The target is an M48 family peptidase from a Microbacteriaceae bacterium.

Target sequence: MLEHLEDREWSFGFDSGRRRAGLCSYNDKRITVSKYLALVHSIDDVMQTVKHEIAHALVGPKEGHGKKWLATAKRIGYRNETYTGNEIAKAYAPYRGLCPNGHEHFRYQRPKRLYSCHHCASGFRKEYLIDWMARAS

Starting nanobody, numbered sequentially along the chain: QVQLQESGGGLVQAGGSLRLSCAGSGRTSSIRMVAWFRQAPGKEREFVSSIWFEYGFRVYRDSVKGRFTIARDNAANAVYLQMNSLKPEDTAVYYCAADVKGATPFYWGQGTQVTVSS

Backbone model:
Amino acid sequence: MLEHLEDREWSFGFDSGRRRAGLCSYNDKRITVSKYLALVHSIDDVMQTVKHEIAHALVGPKEGHGKKWLATAKRIGYRNETYTGNEIAKAYAPYRGLCPNGHEHFRYQRPKRLYSCHHCASGFRKEYLIDWMARAS
Amino acid sequence: QVQLQESGGGLVQAGGSLRLSCAGSGRTSSIRMVAWFRQAPGKEREFVSSIWFEYGFRVYRDSVKGRFTIARDNAANAVYLQMNSLKPEDTAVYYCAADVKGATPFYWGQGTQVTVSS
Repeated sequence: MLEHLEDREWSFGFDSGRRRAGLCSYNDKRITVSKYLALVHSIDDVMQTVKHEIAHALVGPKEGHGKKWLATAKRIGYRNETYTGNEIAKAYAPYRGLCPNGHEHFRYQRPKRLYSCHHCASGFRKEYLIDWMARAS
Repeated sequence: QVQLQESGGGLVQAGGSLRLSCAGSGRTSSIRMVAWFRQAPGKEREFVSSIWFEYGFRVYRDSVKGRFTIARDNAANAVYLQMNSLKPEDTAVYYCAADVKGATPFYWGQGTQVTVSS
């Protein structure tokens, strides 16, 4: 028996987002994934972003990342892995910084002041200054 | 744990139709979603359509929405892709893939060739 589901048809595409991995558009019934994320990750990893957005489509805009959203996301196979702008920045941001303890930092804009590593200490500490460089490619 | 077999490919003139089948065997009750992907020579494998079993949620690539229909047949343990109004740009090897609870990565079939002549 073939299943026919008229009201549950959405479209999928790519967008140019560099700070968000995916987007759910309720008005357009459309899910998008950053084309930059897709360039650096496997299909299985990109699908984690897609599942994140499908969960939003299923529960509606008022639920945010609440308990109903999370329960739905897990039911469809979301593993609660990080798919943030940080992943895209690691791949594409033109400025990479290292702290003395080896923590990586990324910026899209040229650093115009001294920054210290928040992983090493809260607040500004000159012993944990981030050493910035422009990235090849 | 899950095996997928595509069928229904072939040669067809532009404007024609084909129906692809993705037959599942093994622990098919654990499948959450079946998707169709396609790959043309020299290109990356691209998403075509998917159907999510529990919610009846269907997703289509923009370029095929309105021309392709994905449907599930529980009795046959199969998912079909009805392809209408075919264009030469639809020429590719078509693969089905399954997202199975408790498994990563996706399970993949071996593919079926679709060739659309102008």

All structures and binding effects described here are computed predictions, and none has been measured in the laboratory.

## Candidate 1: F57W

For binding the target, F57W is predicted to leave the nanobody far inferior to the starting design. In CDR2, Phe57 packs against target Arg8, Trp10, Ile54, Ala57 and Leu58, a largely hydrophobic site between a strand and helices. With the larger tryptophan, no reliable complex emerges, so there are no new contacts to explain the drop.

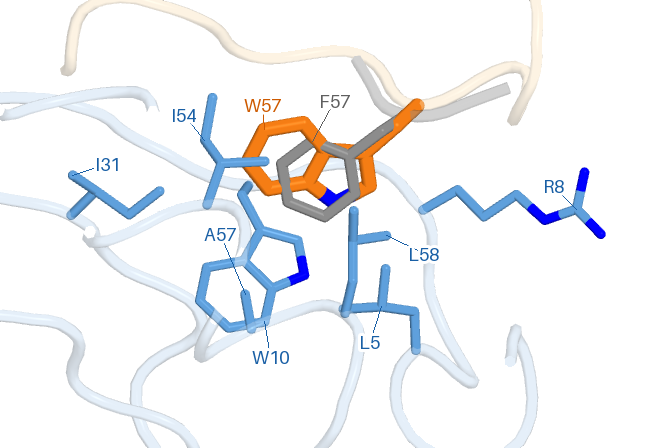
F57W near target Trp10, Ile54 and Leu58, with the old side chain gray, the new one orange and target residues blue. In every panel, a dashed line is a polar contact in that particular model; the text follows the consensus of the predictions, so the two can differ.

## Candidate 2: F57H

Bearing F57H, the nanobody is expected to bind far less strongly. Histidine is smaller and more polar than phenylalanine and may be a poor match for target Trp10, Ile54 and Leu58. That remains an inference, since its placement is uncertain.

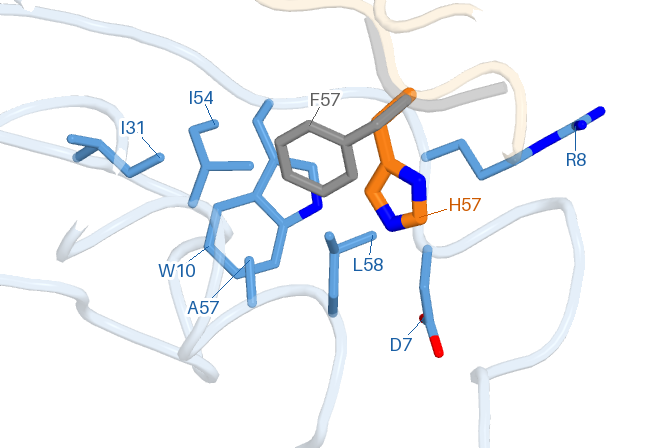
F57H near target Trp10, Ile54 and Leu58.

## Candidate 3: F57Y+R58Q

On this prediction, F57Y+R58Q would make binding much weaker. Tyrosine brings a hydroxyl to the hydrophobic site, while glutamine lacks the charge behind CDR2 Arg58's salt bridge to target Glu9. No dependable pose results, and the two effects cannot be separated.

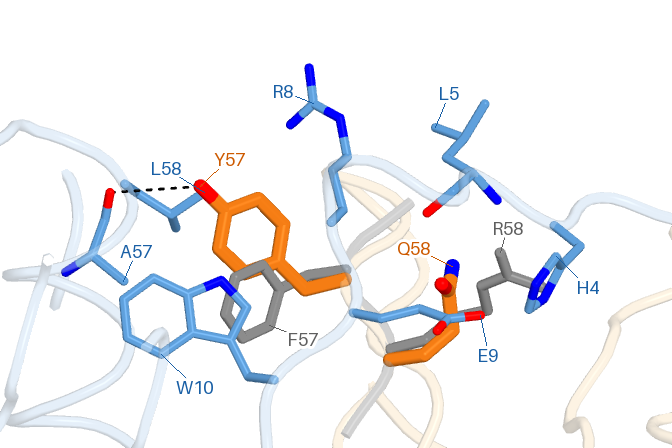
F57Y+R58Q near target Arg8, Glu9 and Trp10.

## Candidate 4: Y55Q+V59A

Y55Q+V59A is predicted to preserve affinity. In CDR2, Gln55 keeps the tyrosine's backbone hydrogen bond to target Arg8 and its packing on Leu58 and Ile76, but loses the hydrogen bond to Arg75. Ala59 gives up valine's contact with target Phe12 and only grazes Trp10. Binder Phe57 gains target Ile31, which may offset these losses. The starting design remains the current lead.

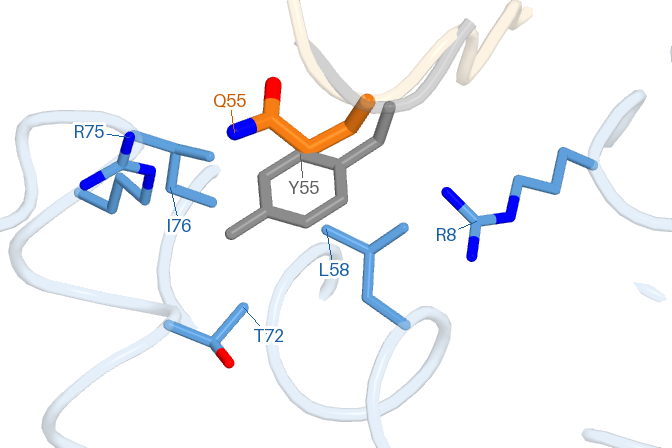
Y55Q near target Arg8, Leu58, Arg75 and Ile76.

## Candidate 5: F106L

F106L makes the modelled binder superior to the current lead. In CDR3, Phe106 packs on the target helix at Ile43 and Met47. Leucine drops both contacts but retains the backbone hydrogen bond to Asp44, while binder Phe57 picks up target Leu5. The local contacts do not explain the gain. F106L is carried forward.

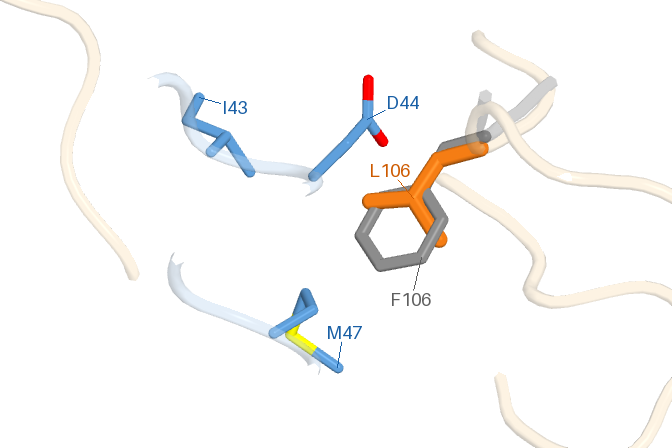
F106L near target Ile43, Asp44 and Met47.

## Candidate 6: Y55R+T104P

With Y55R+T104P, predicted binding strength is essentially unchanged. Arg55 keeps the backbone bond to target Arg8 and forms a salt bridge with Glu3, but gives up tyrosine's packing on Leu2, Leu58 and Ile76 and its bond to Arg75. Binder Glu54 now packs on target Leu58 and Ile76, perhaps compensating. In CDR3, position 104 stays at the fringe of the interface. Neither mutation is kept.

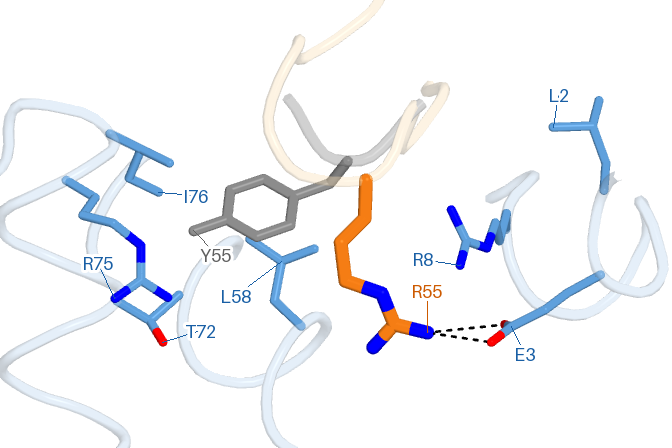
Y55R near target Glu3, Arg8, Leu58 and Ile76.

## Candidate 7: P105V

By this prediction, P105V would make little difference to binding. Pro105 in CDR3 only brushes target Asp44, whereas valine packs against it, and binder Thr104 settles against target Arg79. A nonpolar side chain offers a carboxylate no hydrogen bond, which may be why closer contact brings no benefit. Proline stays.

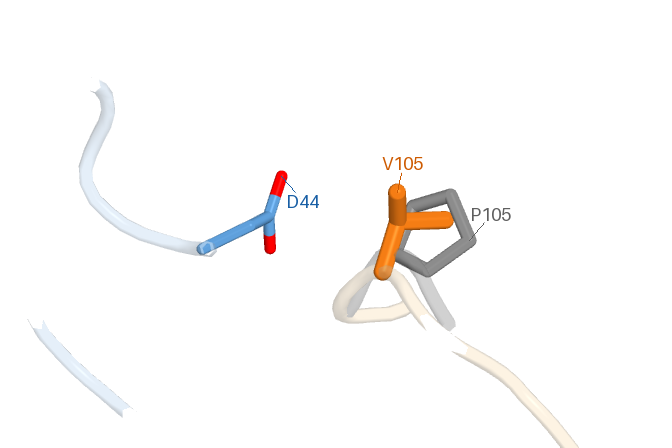
P105V near target Asp44.

## Candidate 8: Y55W+G56N+L106V

Y55W+G56N+L106V is computed to lower affinity. Trp55 extends the packing to target Met1 but loses the hydrogen bond to Arg75, and Asn56, like glycine, hardly reaches target Arg8. Val106 loses the backbone bond to target Asp44, and binder Trp52 comes away from target Met47. A looser hold on that helix is a plausible cause, though no mutation is isolated. All three are dropped.

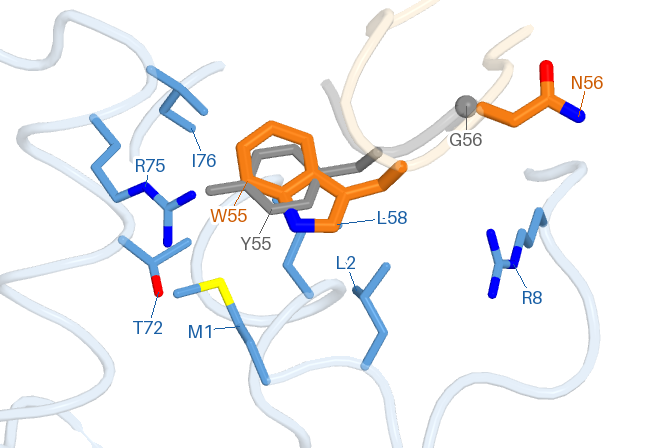
Y55W+G56N near target Met1, Arg8 and Arg75.

## Candidate 9: T104Y

In predicted binding, T104Y is on par with the current lead. Threonine only skims target Asp44 and Arg79, while tyrosine packs on both and hydrogen-bonds to Asp45. Such charged surface residues are already well served by water, so the added contacts may be worth little. Threonine stays.

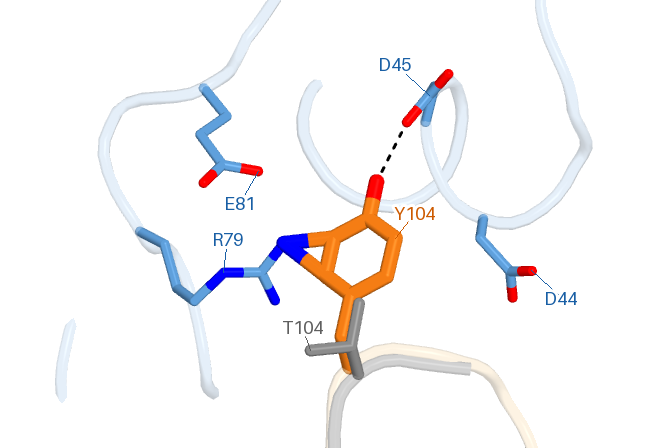
T104Y near target Asp44, Asp45 and Arg79.

## Candidate 10: R58Y+V59L

Carrying R58Y+V59L, the nanobody is expected to bind more strongly. Tyr58 preserves arginine's main-chain hydrogen bonds to target Arg8 and Trp10 and its packing on Glu9. Where Val59 reaches only target Phe12, the longer leucine lies along Trp10, Ser11 and Phe12. Fuller coverage of this strand may account for the gain, although the mutations arrive together. Both join F106L in the current lead.

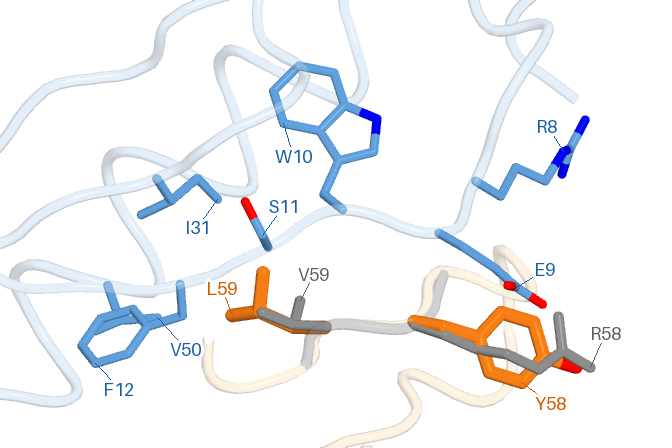
R58Y+V59L along target Arg8 to Phe12.

## Candidate 11: Y55H+F57P+L59W

On this prediction, Y55H+F57P+L59W would weaken binding greatly. Proline removes the ring that fills the site around target Trp10 and Ile54, and it constrains the CDR2 backbone. Histidine shrinks the side chain beside target Leu58 and Ile76, while tryptophan adds bulk against the strand. With no trustworthy pose, the cause is unresolved, and the current lead stands.

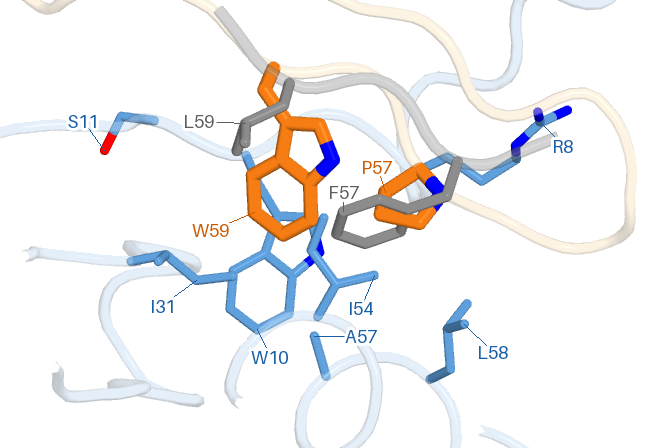
F57P+L59W near target Trp10, Ser11 and Ile54.

## Candidate 12: F57W

F57W is computed to preserve affinity in the current lead. Tryptophan matches phenylalanine's packing on target Leu5, Arg8, Trp10, Ile31, Ile54, Ala57 and Leu58. The site can therefore hold the larger ring, despite the steep predicted loss in candidate 1. The intervening mutations may make the interface more forgiving, though the contacts do not show how. Phe57 is retained.

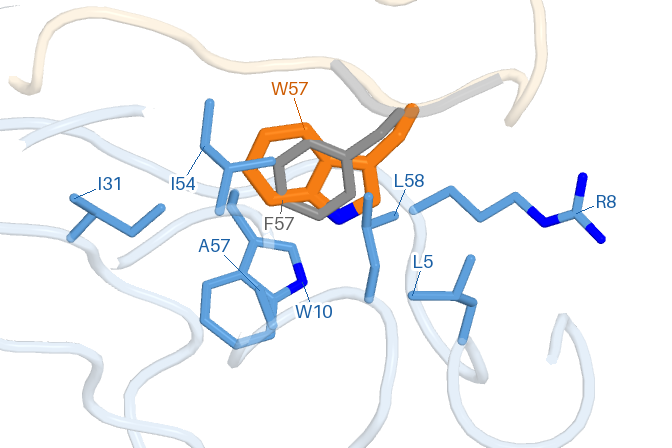
F57W near target Leu5, Trp10, Ile31 and Ile54.

## Candidate 13: G56N+Y58R+L59V

For predicted binding, G56N+Y58R+L59V is inferior to the current lead. Arg58 keeps the main-chain bonds and forms a salt bridge with target Glu9, but Val59 retreats from Trp10 and Ser11, touching only Phe12. Asn56 remains marginal to target Arg8. The lost strand packing seems to outweigh the charge pair, although asparagine could also carry a cost. None is kept.

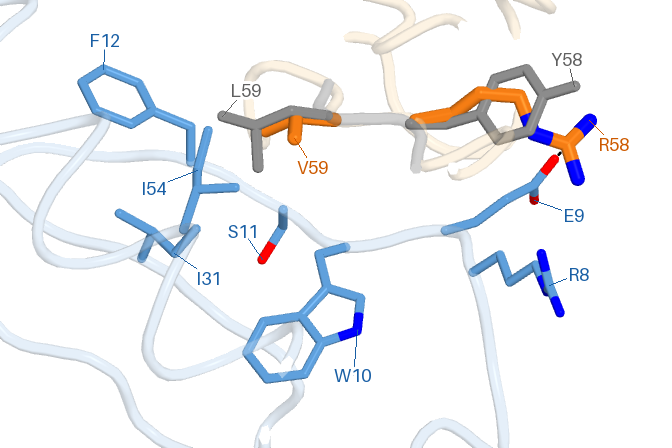
Y58R+L59V near target Glu9, Trp10, Ser11 and Phe12.

## Candidate 14: E54D+G56E

With E54D+G56E, the nanobody is expected to bind about as strongly as before. In CDR2, the shorter Asp54 holds glutamate's salt bridge to target Arg75 but no longer packs against it. Glu56 adds a salt bridge to target Arg8, which glycine scarcely touches. The changes may cancel, or each may matter little. The current lead is unchanged.

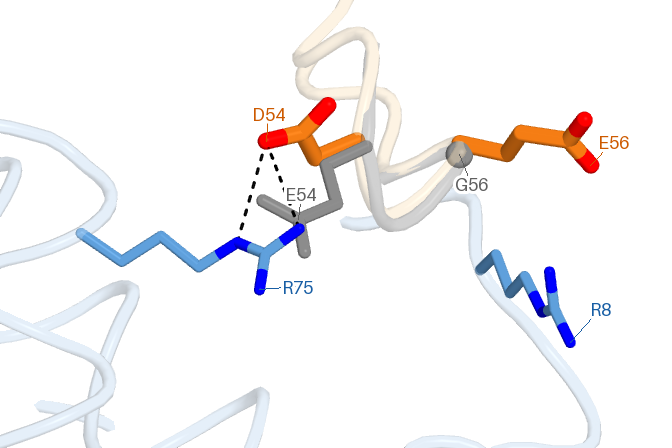
E54D+G56E near target Arg8 and Arg75.

## Candidate 15: Y58R

According to the prediction, Y58R would leave binding much the same. Like tyrosine, arginine bonds through its main chain to target Arg8 and Trp10 and packs on Glu9. Binder Leu59 also reaches target Ile31. This suggests that leucine supplies most of the gain in candidate 10, and that candidate 13 suffers from L59V, G56N or both. Tyr58 stays.

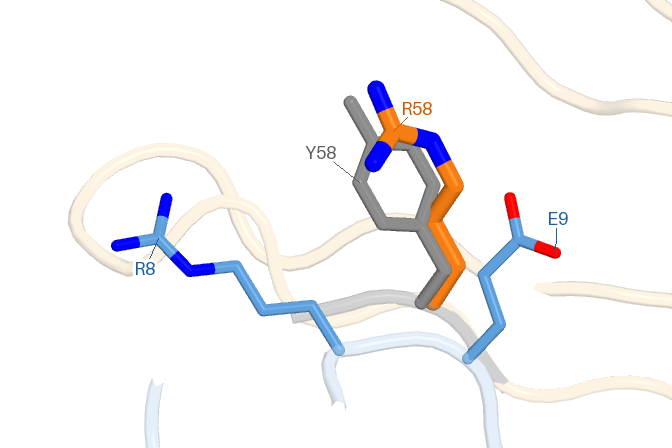
Y58R near target Arg8 and Glu9.

## Candidate 16: Y55W+Y58W+L106N

Y55W+Y58W+L106N is predicted to reduce affinity. Both tryptophans keep their backbone bonds. Trp55 trades packing on target Thr72 for Leu2 and Arg75, and Trp58 adds packing on target Arg8. Asn106, however, loses the backbone bond to target Asp44. Candidate 8 also loses this bond, but it shares Trp55 too, so either could be responsible. The mutations are not kept.

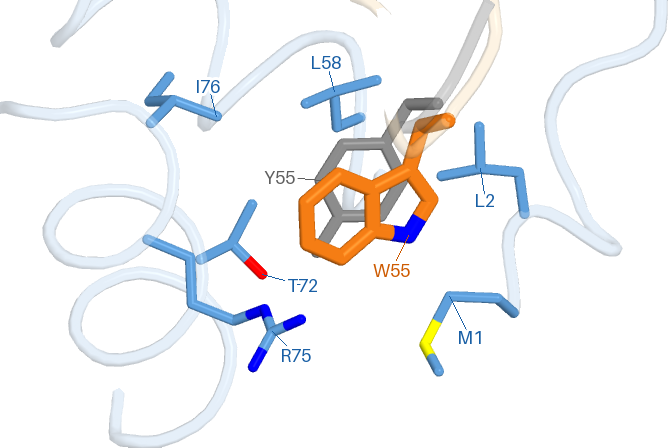
Y55W near target Leu2, Leu58, Arg75 and Ile76.

## Candidate 17: Y55D+D99Y

Y55D+D99Y makes the modelled binder far inferior to the current lead. Aspartate puts a short, charged side chain where tyrosine packs on target Leu58, Thr72 and Ile76. In CDR3, replacing Asp99 removes the salt bridge to target Lys51, a residue that also lies near the like charge of binder Arg32. Either change could be costly, but no convincing pose is available to decide. Both are dropped.

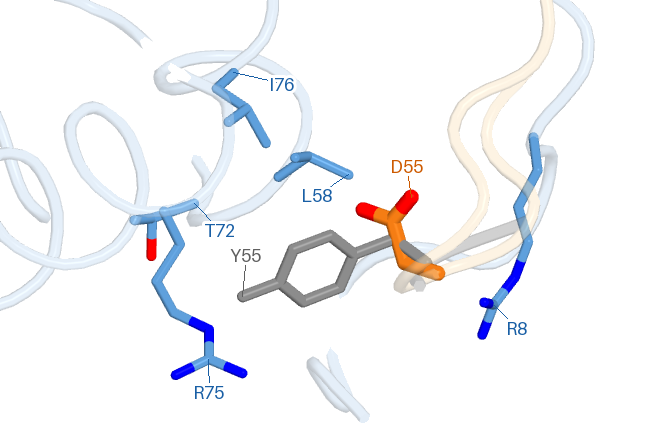
Y55D laid onto the earlier design's pose, near target Leu58, Thr72 and Ile76.

## Candidate 18: Y55Q+G56D+P105S

Bearing Y55Q+G56D+P105S, the nanobody is predicted to bind more strongly. Gln55 loses target Thr72 but retains the backbone bond to Arg8 and the packing on Leu58 and Ile76. Asp56 only grazes target Leu5 and Arg8. Ser105 turns proline's glancing contact with target Asp44 into a hydrogen bond, and binder Thr104 packs on target Arg79. The serine bond is an appealing explanation, but no mutation is tested alone. All three are carried forward.

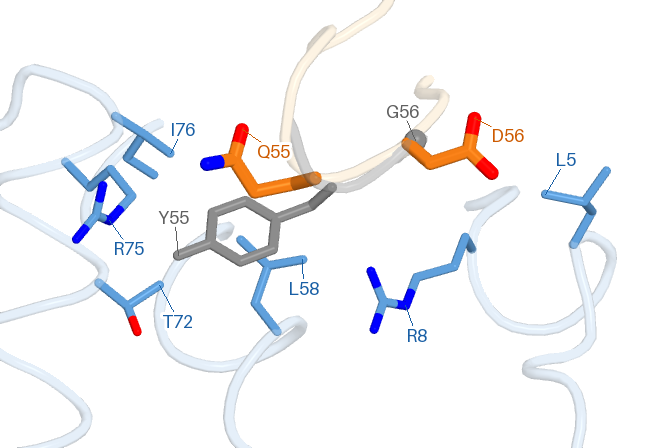
Y55Q+G56D near target Leu5, Arg8, Leu58 and Ile76.

## Final design

Candidate 18 is the best design overall. It carries Y55Q+G56D+R58Y+V59L+P105S+F106L, has a confidently modelled interface and is predicted to bind far better than the starting nanobody.

Final sequence: QVQLQESGGGLVQAGGSLRLSCAGSGRTSSIRMVAWFRQAPGKEREFVSSIWFEQDFYLYRDSVKGRFTIARDNAANAVYLQMNSLKPEDTAVYYCAADVKGATSLYWGQGTQVTVSS

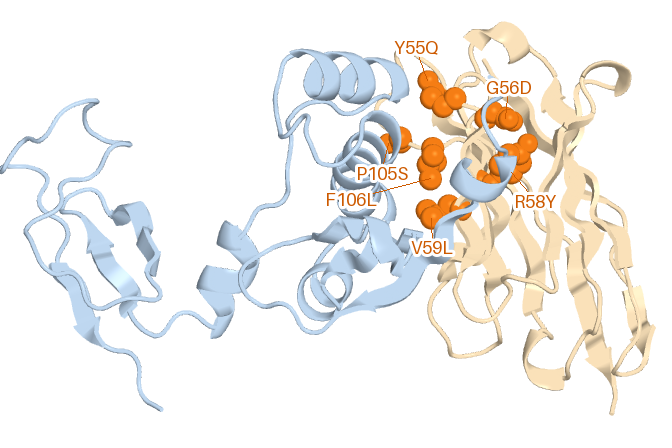
The whole final complex, with the target pale blue, the binder pale orange and side chains that differ from the start as orange spheres.

## What the target wants

The predictions favor a binder that pairs with the target from Arg8 to Phe12 through the main chain of positions 58, 60 and 62. Tyrosine and arginine serve equally at 58, while the longer hydrophobic reach of leucine appears preferable to valine at 59.

Beside that strand, the site formed by target Trp10, Ile54, Ala57 and Leu58 favors a hydrophobic aromatic ring at binder position 57. Phenylalanine is the safest choice, and tryptophan is tolerated only in the later background. Position 55 accepts tyrosine, glutamine or arginine, each keeping the backbone bond to target Arg8.

Along the target helix, binder Trp52 covers Lys51 and Ile54, and framework Phe37 and Trp108 cover Ile43. Near target Asp44, the predictions favor leucine at 106 with its backbone bond intact, and possibly a small hydrogen-bond donor at 105. Acids at binder positions 54, 62 and 99 pair with target Arg75, Arg30 and Lys51, respectively, though none is tested alone.

The predictions argue against histidine at 57. They also caution against tyrosine or proline there, tryptophan or aspartate at 55, asparagine at 56, valine or asparagine at 106, and losing Asp99, although these appear only in combinations. Extra surface contact from Tyr104 or Val105 brings no predicted benefit.